# A nanobody against erythronate-4-phosphate dehydrogenase

The very first residue of the target chain, a methionine, lies in the binding site. It borders a greasy patch of phenylalanines and leucines, supplied by a helix and nearby strands. The target is erythronate-4-phosphate dehydrogenase from Gammaproteobacteria, possibly just one domain of it, and the binder is a nanobody.

Target sequence: MKILVDENMPYARDLFSRLGEVTAVPGRPIPVAQLADADALMVRSVTKVNESLLAGKPIKFVGTATAGTDHVDEAWLKQAGIGFFRCTWL

Starting nanobody: QVQLVESGGGLVQAGGSLRLSCAASRSDFRYLAMGWYRQAPGKQRELVADITIRGGTRYADSVKGRFTIARDNAKNTAYLQMNSLKPEDTAVYYCNALSLENPISELWGQGTQVTVSS

Here is the predicted structure of the unmutated complex.
Amino acid sequence: MKILVDENMPYARDLFSRLGEVTAVPGRPIPVAQLADADALMVRSVTKVNESLLAGKPIKFVGTATAGTDHVDEAWLKQAGIGFFRCTWL
Amino acid sequence: QVQLVESGGGLVQAGGSLRLSCAASRSDFRYLAMGWYRQAPGKQRELVADITIRGGTRYADSVKGRFTIARDNAKNTAYLQMNSLKPEDTAVYYCNALSLENPISELWGQGTQVTVSS
Repeated sequence: MKILVDENMPYARDLFSRLGEVTAVPGRPIPVAQLADADALMVRSVTKVNESLLAGKPIKFVGTATAGTDHVDEAWLKQAGIGFFRCTWL
Repeated sequence: QVQLVESGGGLVQAGGSLRLSCAASRSDFRYLAMGWYRQAPGKQRELVADITIRGGTRYADSVKGRFTIARDNAKNTAYLQMNSLKPEDTAVYYCNALSLENPISELWGQGTQVTVSS
């Protein structure tokens, strides 16, 4: 399972390494080559998560380490069958 | 909150088979990576097998070809099929889970005894 994490999320690389192969990436922009084969994406508010980012990509899970979710198109994620959650470790 | 309940342990003759089950309650099983660990008396707890959220499997070298881990998301259950059992497989077997939603918390079952007689 391949997991992309925002490089500026504290402890995220260590915490998610128990769940899969973790790559830390910039949040703006997220490298397209990394998105092409990733299963999960962990973001902060600098990343707009929507159809333009994720359509045609294998992503199945999106987590955000933020109080608000205005940067995430939750309706589109639901329609696409992508699991969305707020990370609770921070 | 999340509870893991193991079953299927017991006493078995060498060369026999057992199937362990681990049911997860009060959780969205789709977000759980599942695993089996074992601990023999006086030894450290060791990984036996795990299965990722996407179904990828990993096995300890000592059990490859004999044990199979599987998941049934509809039943919120992970299974460990143990074939060709040896006396050295005797241990308490623990179910383990990691949640994608809360990766800081590692979840453990109470353990089930497996005893393989020669």

Nothing here is measured: every structure and every effect on binding comes from a prediction. Residues are numbered sequentially along each chain, without an antibody numbering scheme. Each design is built on and compared with the baseline, the best sequence up to that point.

## CDR3 and the hydrophobic patch

Design 1, A33G + L100M + I104A, is expected to be a weaker binder than the start. The nanobody's Leu100 originally nestles among target Met1, Phe16, Leu19, Met42, Phe61 and Phe85, while Ile104 covers Leu15 and Trp89 and Ala33 grazes Leu19. The variant has no reliable pose, so we cannot tell which contact gives way.

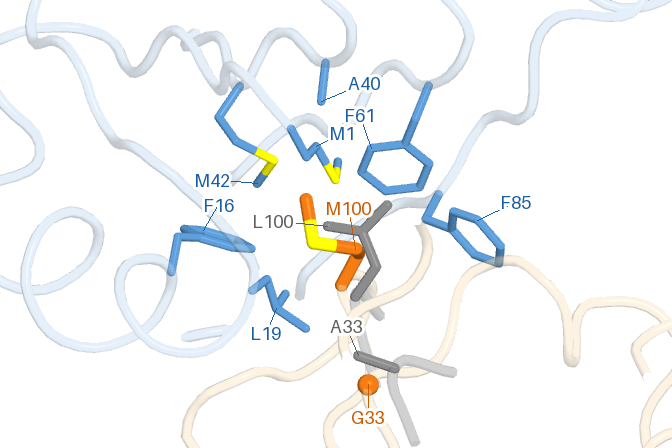
L100M and A33G near target Phe16, Leu19 and Phe61, with old side chains gray, new ones orange and target residues blue. These views use one predicted model apiece and draw its polar contacts as dashes; the text follows the consensus of the predictions, so the two can differ.

R30H + L100I + N102D, design 2, also lowers predicted affinity. The binder's Arg30 and Asn102 only brush the target, at Phe61 and Thr88. That casts suspicion on Ile100, which branches closer to the backbone than leucine, but no dependable complex emerges to check this.

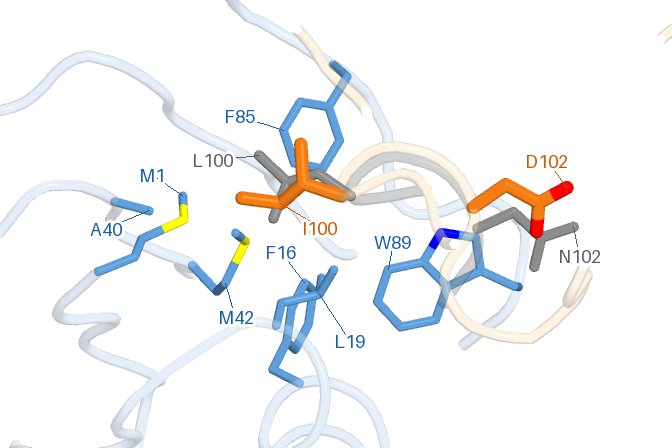
L100I and N102D with target Phe16, Phe85 and Trp89.

Design 3 combines L98Q + E101Y + P103A, and weaker binding is expected. Glutamine puts a polar group where the binder's Leu98 meets target Arg18 and Leu19. Alanine removes the proline ring lying against Leu15, Phe16 and Trp89, and tyrosine displaces a glutamate resting on Phe85. The new placement is uncertain.

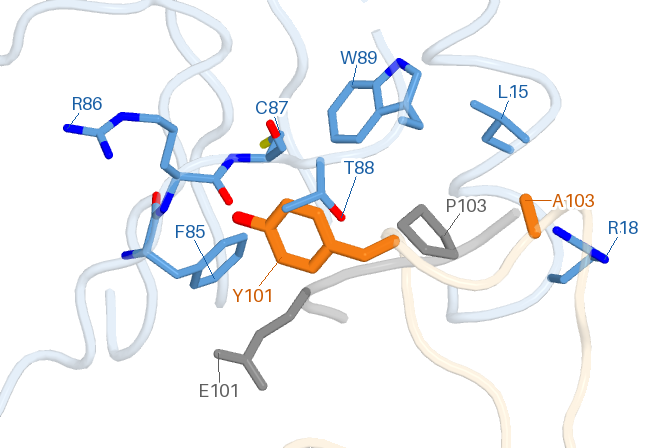
P103A and E101Y, overlaid on the earlier pose, near target Leu15, Phe85 and Trp89.

With L100I + P103V + S105A, design 4 is likewise expected to be a weaker binder. The nanobody's Ser105 has no steady partner, so the likelier cause is reshaping both Leu100 and Pro103, which share target Phe16. The replacements stay hydrophobic, yet the pose is unresolved.

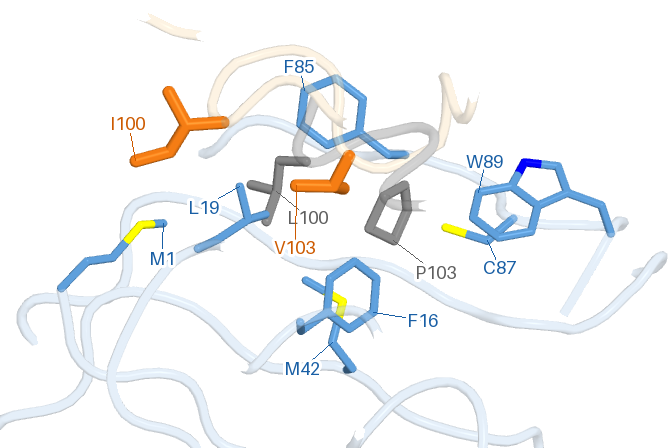
L100I and P103V beside target Phe16, Leu19 and Trp89.

## The edges of the patch

Y31Q + R54I + I104Y makes design 5 a weaker binder in the prediction, with no settled pose. It gives up the binder's Tyr31 ring against target Phe61 and the salt bridge from Arg54 to target Asp39, while putting a bulkier group where Ile104 meets Trp89. Any of these could matter.

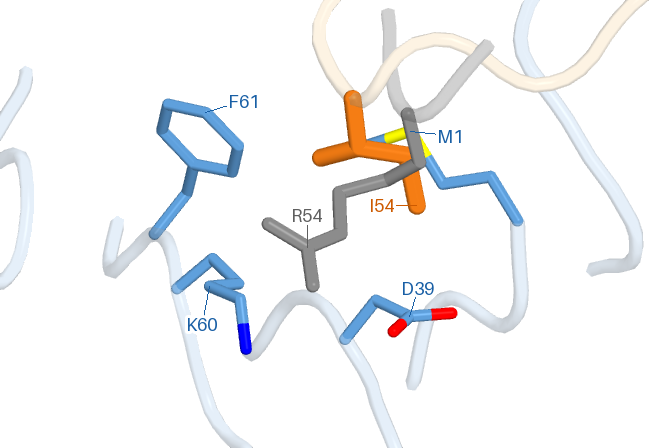
R54I among target Met1, Asp39, Lys60 and Phe61.

Design 6 carries L98I + E101T + P103Y and is expected to bind less well. Its position on the target is unclear. Tyrosine needs far more room than proline beside target Leu15 and Phe16, and the β-branched isoleucine and threonine may further strain CDR3.

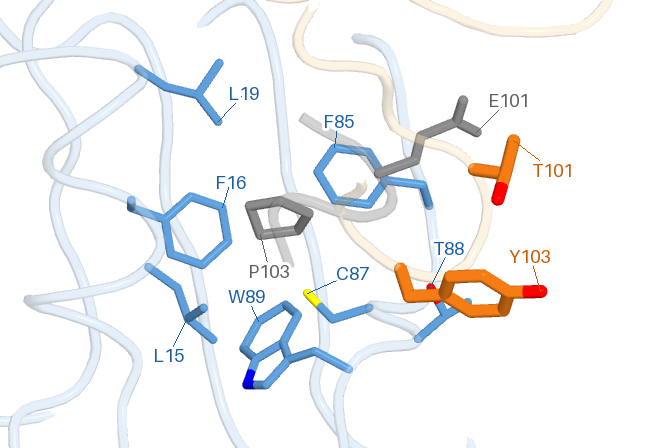
P103Y and E101T, overlaid on the earlier pose, near target Leu15, Phe16 and Phe85.

For design 7, Y31M + R54D + P103F, the forecast is again a weaker binder. The nanobody loses its aromatic contact with target Phe61, reverses the charge facing Asp39 and takes on a large ring at 103. Without a trustworthy pose, these effects cannot be separated.

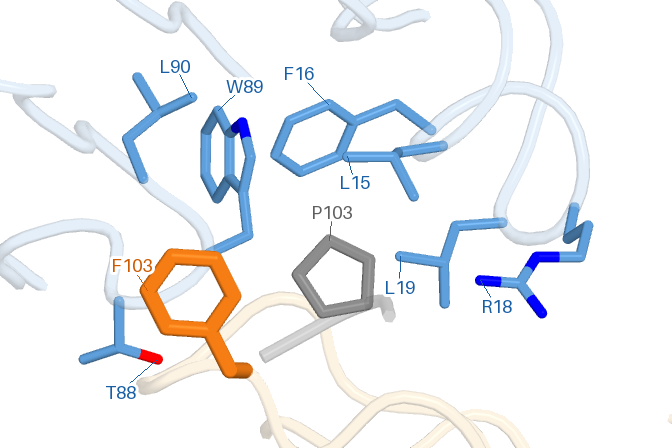
P103F, overlaid on the earlier pose, beside target Leu15, Phe16 and Trp89.

Design 8, E101R + N102D + I104A, is expected to be a stronger binder and becomes the baseline. The binder's Arg101 still rests on target Phe85 but loses the backbone hydrogen bond to Thr88. Asp102 grazes Trp89 instead of Thr88, and Ala104 keeps only a light touch on Leu15. These thinner contacts do not explain the gain, and no single replacement can claim it.

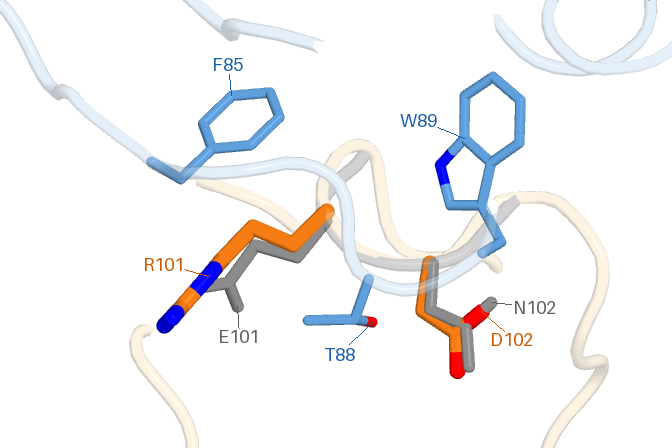
E101R and N102D with target Phe85, Thr88 and Trp89.

## Around the target's Met1 and Phe61

Y31K + I53L + L100D leaves design 9 a much weaker binder by prediction, with no credible pose. In the baseline, the nanobody's Tyr31 lies against target Phe61, Gly83 and Phe85 and hydrogen-bonds to the Phe84 backbone, while Ile53 touches Met1 and Phe61. Leucine at 53 is a modest change, but charges at 31 and especially 100 probably suit this oily surface poorly.

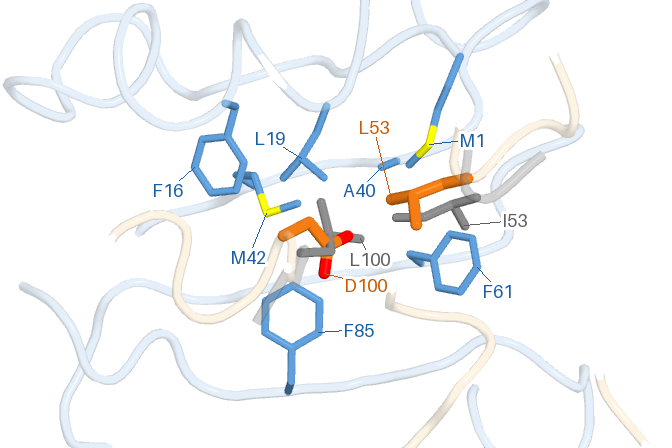
L100D and I53L, overlaid on the earlier pose, near target Met1, Phe16 and Phe61.

Design 10 brings A33G + R54D + L100M and is expected to be a much stronger binder. It takes over as the baseline, in a shifted pose. The binder's Met100 keeps target Phe16, Leu19, Phe61 and Phe85, and reaches Ala40 in place of Met1 and Met42. Asp54 trades the Asp39 salt bridge for a hydrogen bond to the Met1 backbone.

Gly33 only skims target Arg18 and Leu19, but losing its methyl may let the helix approach: the binder's Thr52 now packs against both. Tyr31 gains Met1, while Tyr31 and Arg101 leave Phe85 and Ile53 leaves Phe61. All three replacements appeared in design 1 or 7, so their value seems to depend on the surrounding sequence.

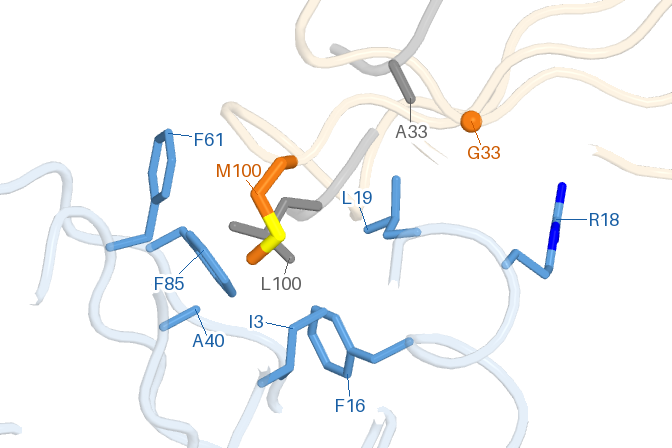
L100M and A33G with target Phe16, Arg18, Leu19 and Ala40.

Design 11 restores starting residues through D54R + M100L + R101E, and its expected binding is far weaker. It removes the aspartate bonded to target Met1, the methionine reaching Ala40 and the arginine now lying on Phe61. No clear pose results, suggesting that the retained Gly33, Asp102 and Ala104 are not enough alone.

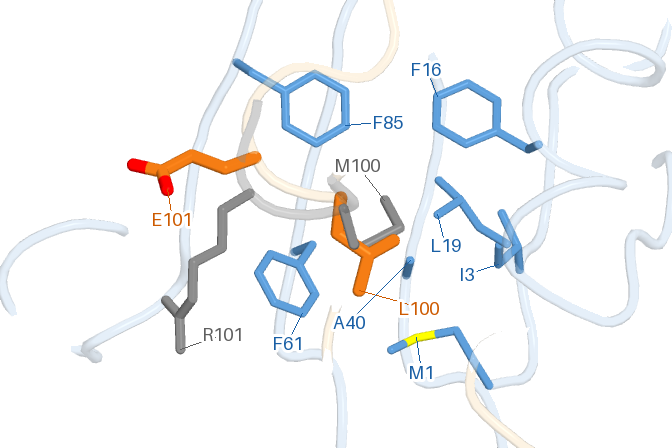
M100L and R101E, overlaid on the earlier pose, near target Ala40, Phe61 and Phe85.

A much weaker binder is also expected from design 12, Y31W + G33A + R58N. The nanobody shifts, with Trp31 keeping target Phe61 but leaving Met1 for Gly83 and Phe85. Ala33 grazes only Leu19, and Asn58 loses arginine's faint contact with Ser17 and Arg18. The binder's Thr52 comes away from Arg18, Leu19 and Gly20, while Asp54 gains a salt bridge to Lys60 but sits near the like-charged Asp39. Extra bulk in CDR1 may be prying the binder off the helix.

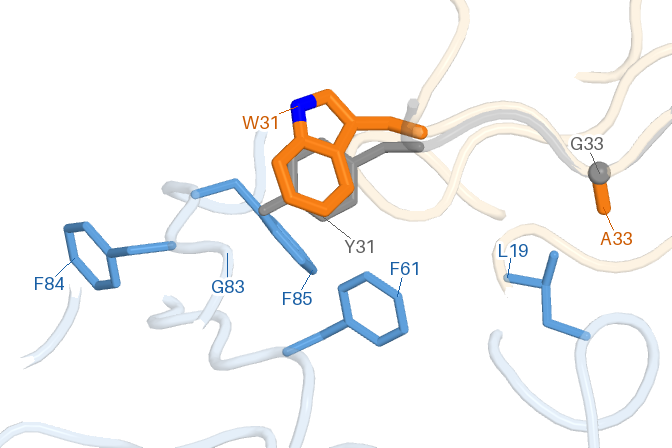
Y31W and G33A near target Leu19, Phe61 and Phe85, with the old binder overlaid on the new pose.

## Along the helix that carries Arg18

In design 13, R101E + A104G + E106P sharply reduces predicted affinity. The binder's residue 101 moves from target Phe61 to Phe85, Gly104 lets go of Trp89, and Pro106 cannot keep glutamate's salt bridge to Arg18. Leu98 also loses Leu15, and Pro103 loses Phe85 and Cys87. The nanobody's Asp50 pairs with Arg18 instead, but with its own Arg58 close to that positive charge, the exchange apparently falls short.

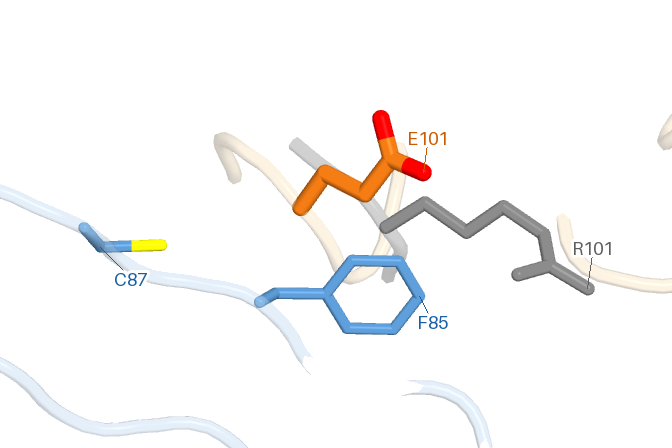
R101E beside target Phe85 and Cys87, with the old binder overlaid on the new pose.

M100L + P103V + A104P, design 14, is expected to be a far weaker binder. Its pose is undetermined. Shifting the proline by one position probably reshapes the loop that holds the binder's Pro103 against target Phe16, Phe85 and Cys87 and Ala104 against Trp89. Methionine's flexible reach is lost as well.

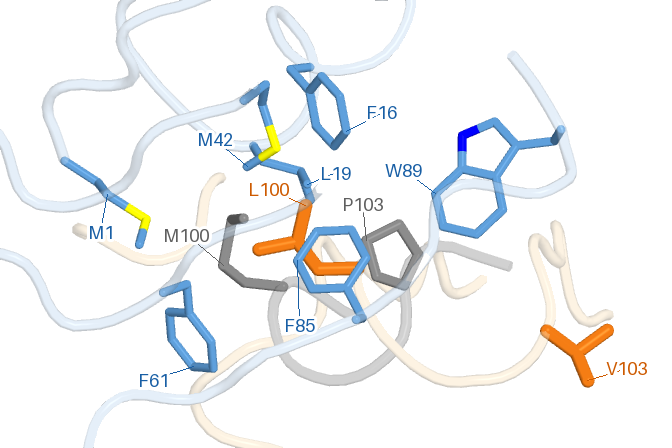
M100L and P103V among target Phe16, Phe85 and Trp89.

Design 15 introduces G33F + N96E + L98V, and modelled binding drops steeply. All three positions face target Arg18: Gly33 skims it, Asn96 hydrogen-bonds to it, and Leu98 packs against it along with Leu15 and Leu19. Glutamate could in principle pair with arginine, but phenylalanine may crowd the helix and valine may be too short. No firm pose settles the question.

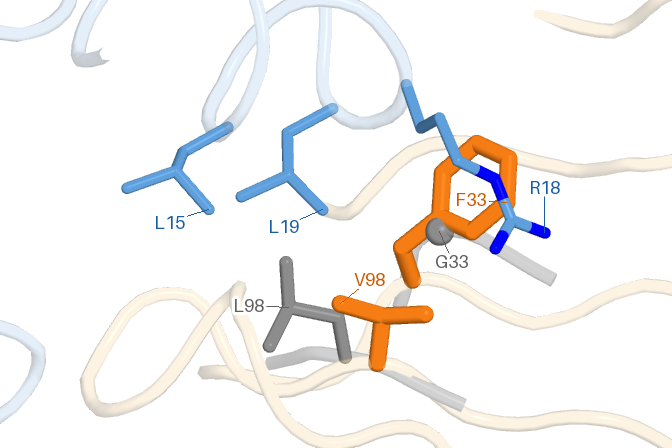
L98V and G33F facing target Leu15, Arg18 and Leu19.

Y31W + T52S + N96V gives design 16, expected to bind much more weakly and lacking a convincing pose. The binder's Ser52 has less surface to offer target Arg18, Leu19 and Gly20, and Val96 has no polar side chain for Arg18. Tryptophan again enlarges the ring beside Met1 and Phe61.

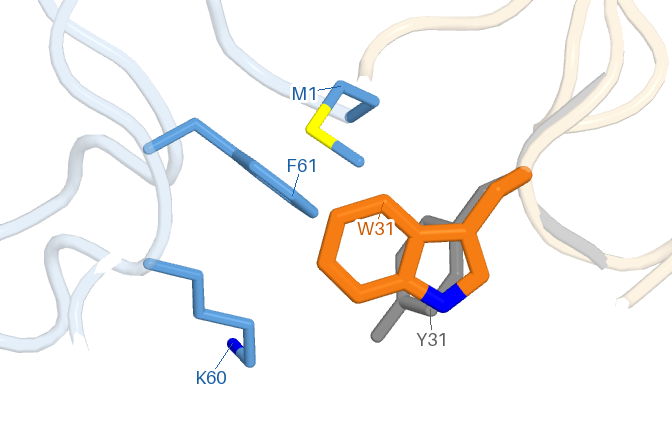
Y31W, overlaid on the earlier pose, near target Met1, Lys60 and Phe61.

Next is T52N + S99N + M100V, design 17, predicted to be a considerably weaker binder. Valine probably cannot span the space between target Phe16, Ala40 and Phe85, and asparagine changes the binder's fit against the helix at 52. Ser99 merely brushes Leu19 in the baseline. The new arrangement cannot be placed reliably.

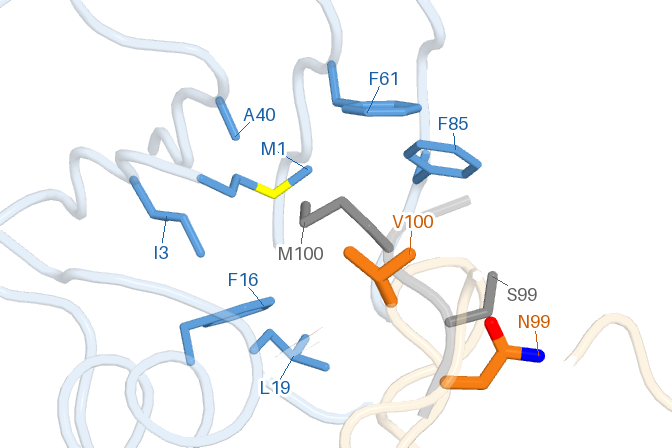
M100V and S99N with target Phe16, Leu19 and Ala40.

Design 18, S99D + M100L + E106P, is expected to be a much weaker binder. The nanobody's Asp99 grazes target Leu19 as serine does. Leu100 holds Phe16, Leu19 and Phe61, but touches Met42 instead of Ala40 and Phe85. As in design 13, Pro106 forfeits the Arg18 salt bridge and the binder's Asp50 takes it up, here with a hydrogen bond from Tyr37. These substitutes do not appear to cover the losses.

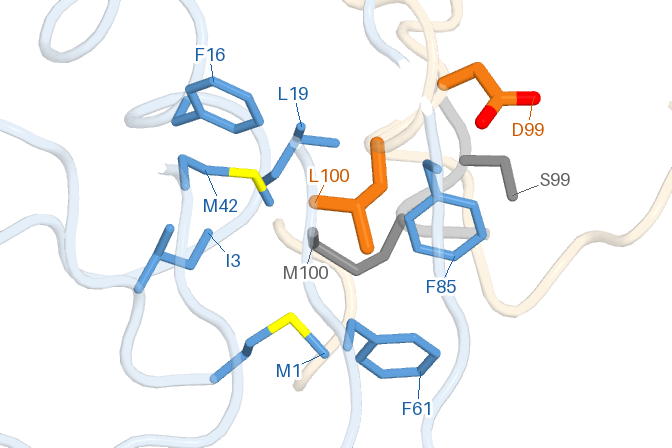
M100L and S99D near target Leu19, Met42 and Phe85.

With G33M + S99D + P103F in design 19, expected affinity falls a long way, and the pose is in doubt. The binder's positions 33 and 103 both grow, possibly crowding target Leu19 and Phe16, while Asp99 adds a charge beside the nonpolar Leu19.

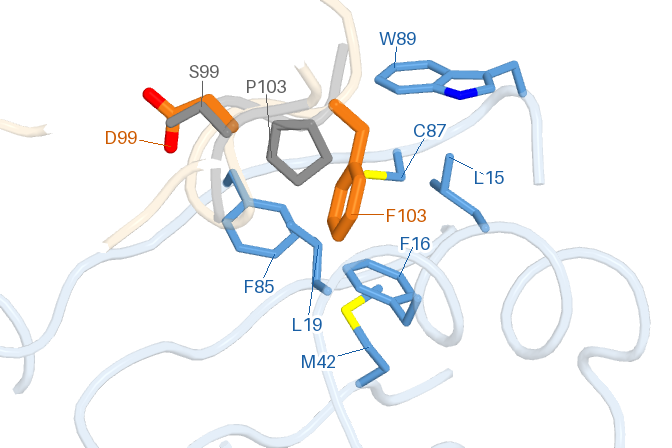
P103F and S99D, overlaid on the earlier pose, near target Phe16, Leu19 and Phe85.

## The whole interface

Design 10 is the best overall, carrying A33G + R54D + L100M + E101R + N102D + I104A. It is expected to be a much stronger binder than the start, and its interface is predicted with confidence.

Final nanobody: QVQLVESGGGLVQAGGSLRLSCAASRSDFRYLGMGWYRQAPGKQRELVADITIDGGTRYADSVKGRFTIARDNAKNTAYLQMNSLKPEDTAVYYCNALSMRDPASELWGQGTQVTVSS

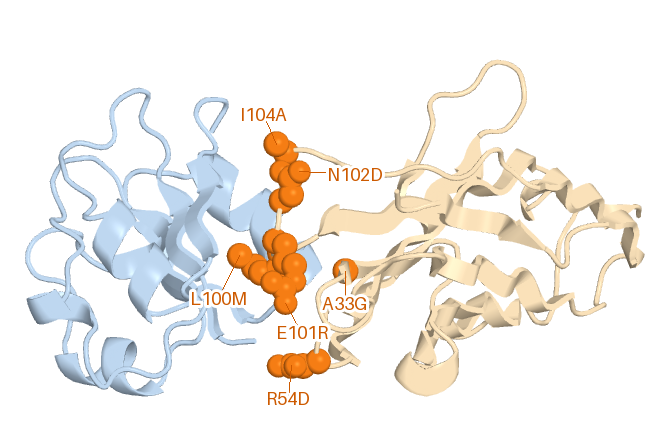
The final complex, with the target pale blue, the binder pale orange and side chains that differ from the start as orange spheres.

## What this target wants

The predictions favor a hydrophobic CDR3, with a long, flexible methionine at binder position 100 among target Phe16, Leu19, Ala40, Phe61 and Phe85. Beside it, Leu98 covers the helix, compact Pro103 fits against Phe16, Phe85 and Cys87, and small Ala104 meets Trp89.

Along the helix, they favor glycine at binder position 33 and close packing by Thr52, with Ile53 making a backbone hydrogen bond to target Leu19. Target Arg18 takes polar partners: a hydrogen bond from Asn96 and a salt bridge from Glu106. At the other edge, the binder's Tyr31 covers Met1 and Phe61, Arg101 rests on Phe61, and Asp54 bonds to the Met1 backbone.

The predictions disfavor designs with bulk at 33 or 103, tryptophan at 31, a charged or β-branched residue at 100, or proline at 106. Since replacements always come in groups, these preferences are inferences, and they apply best to the favored residues taken together.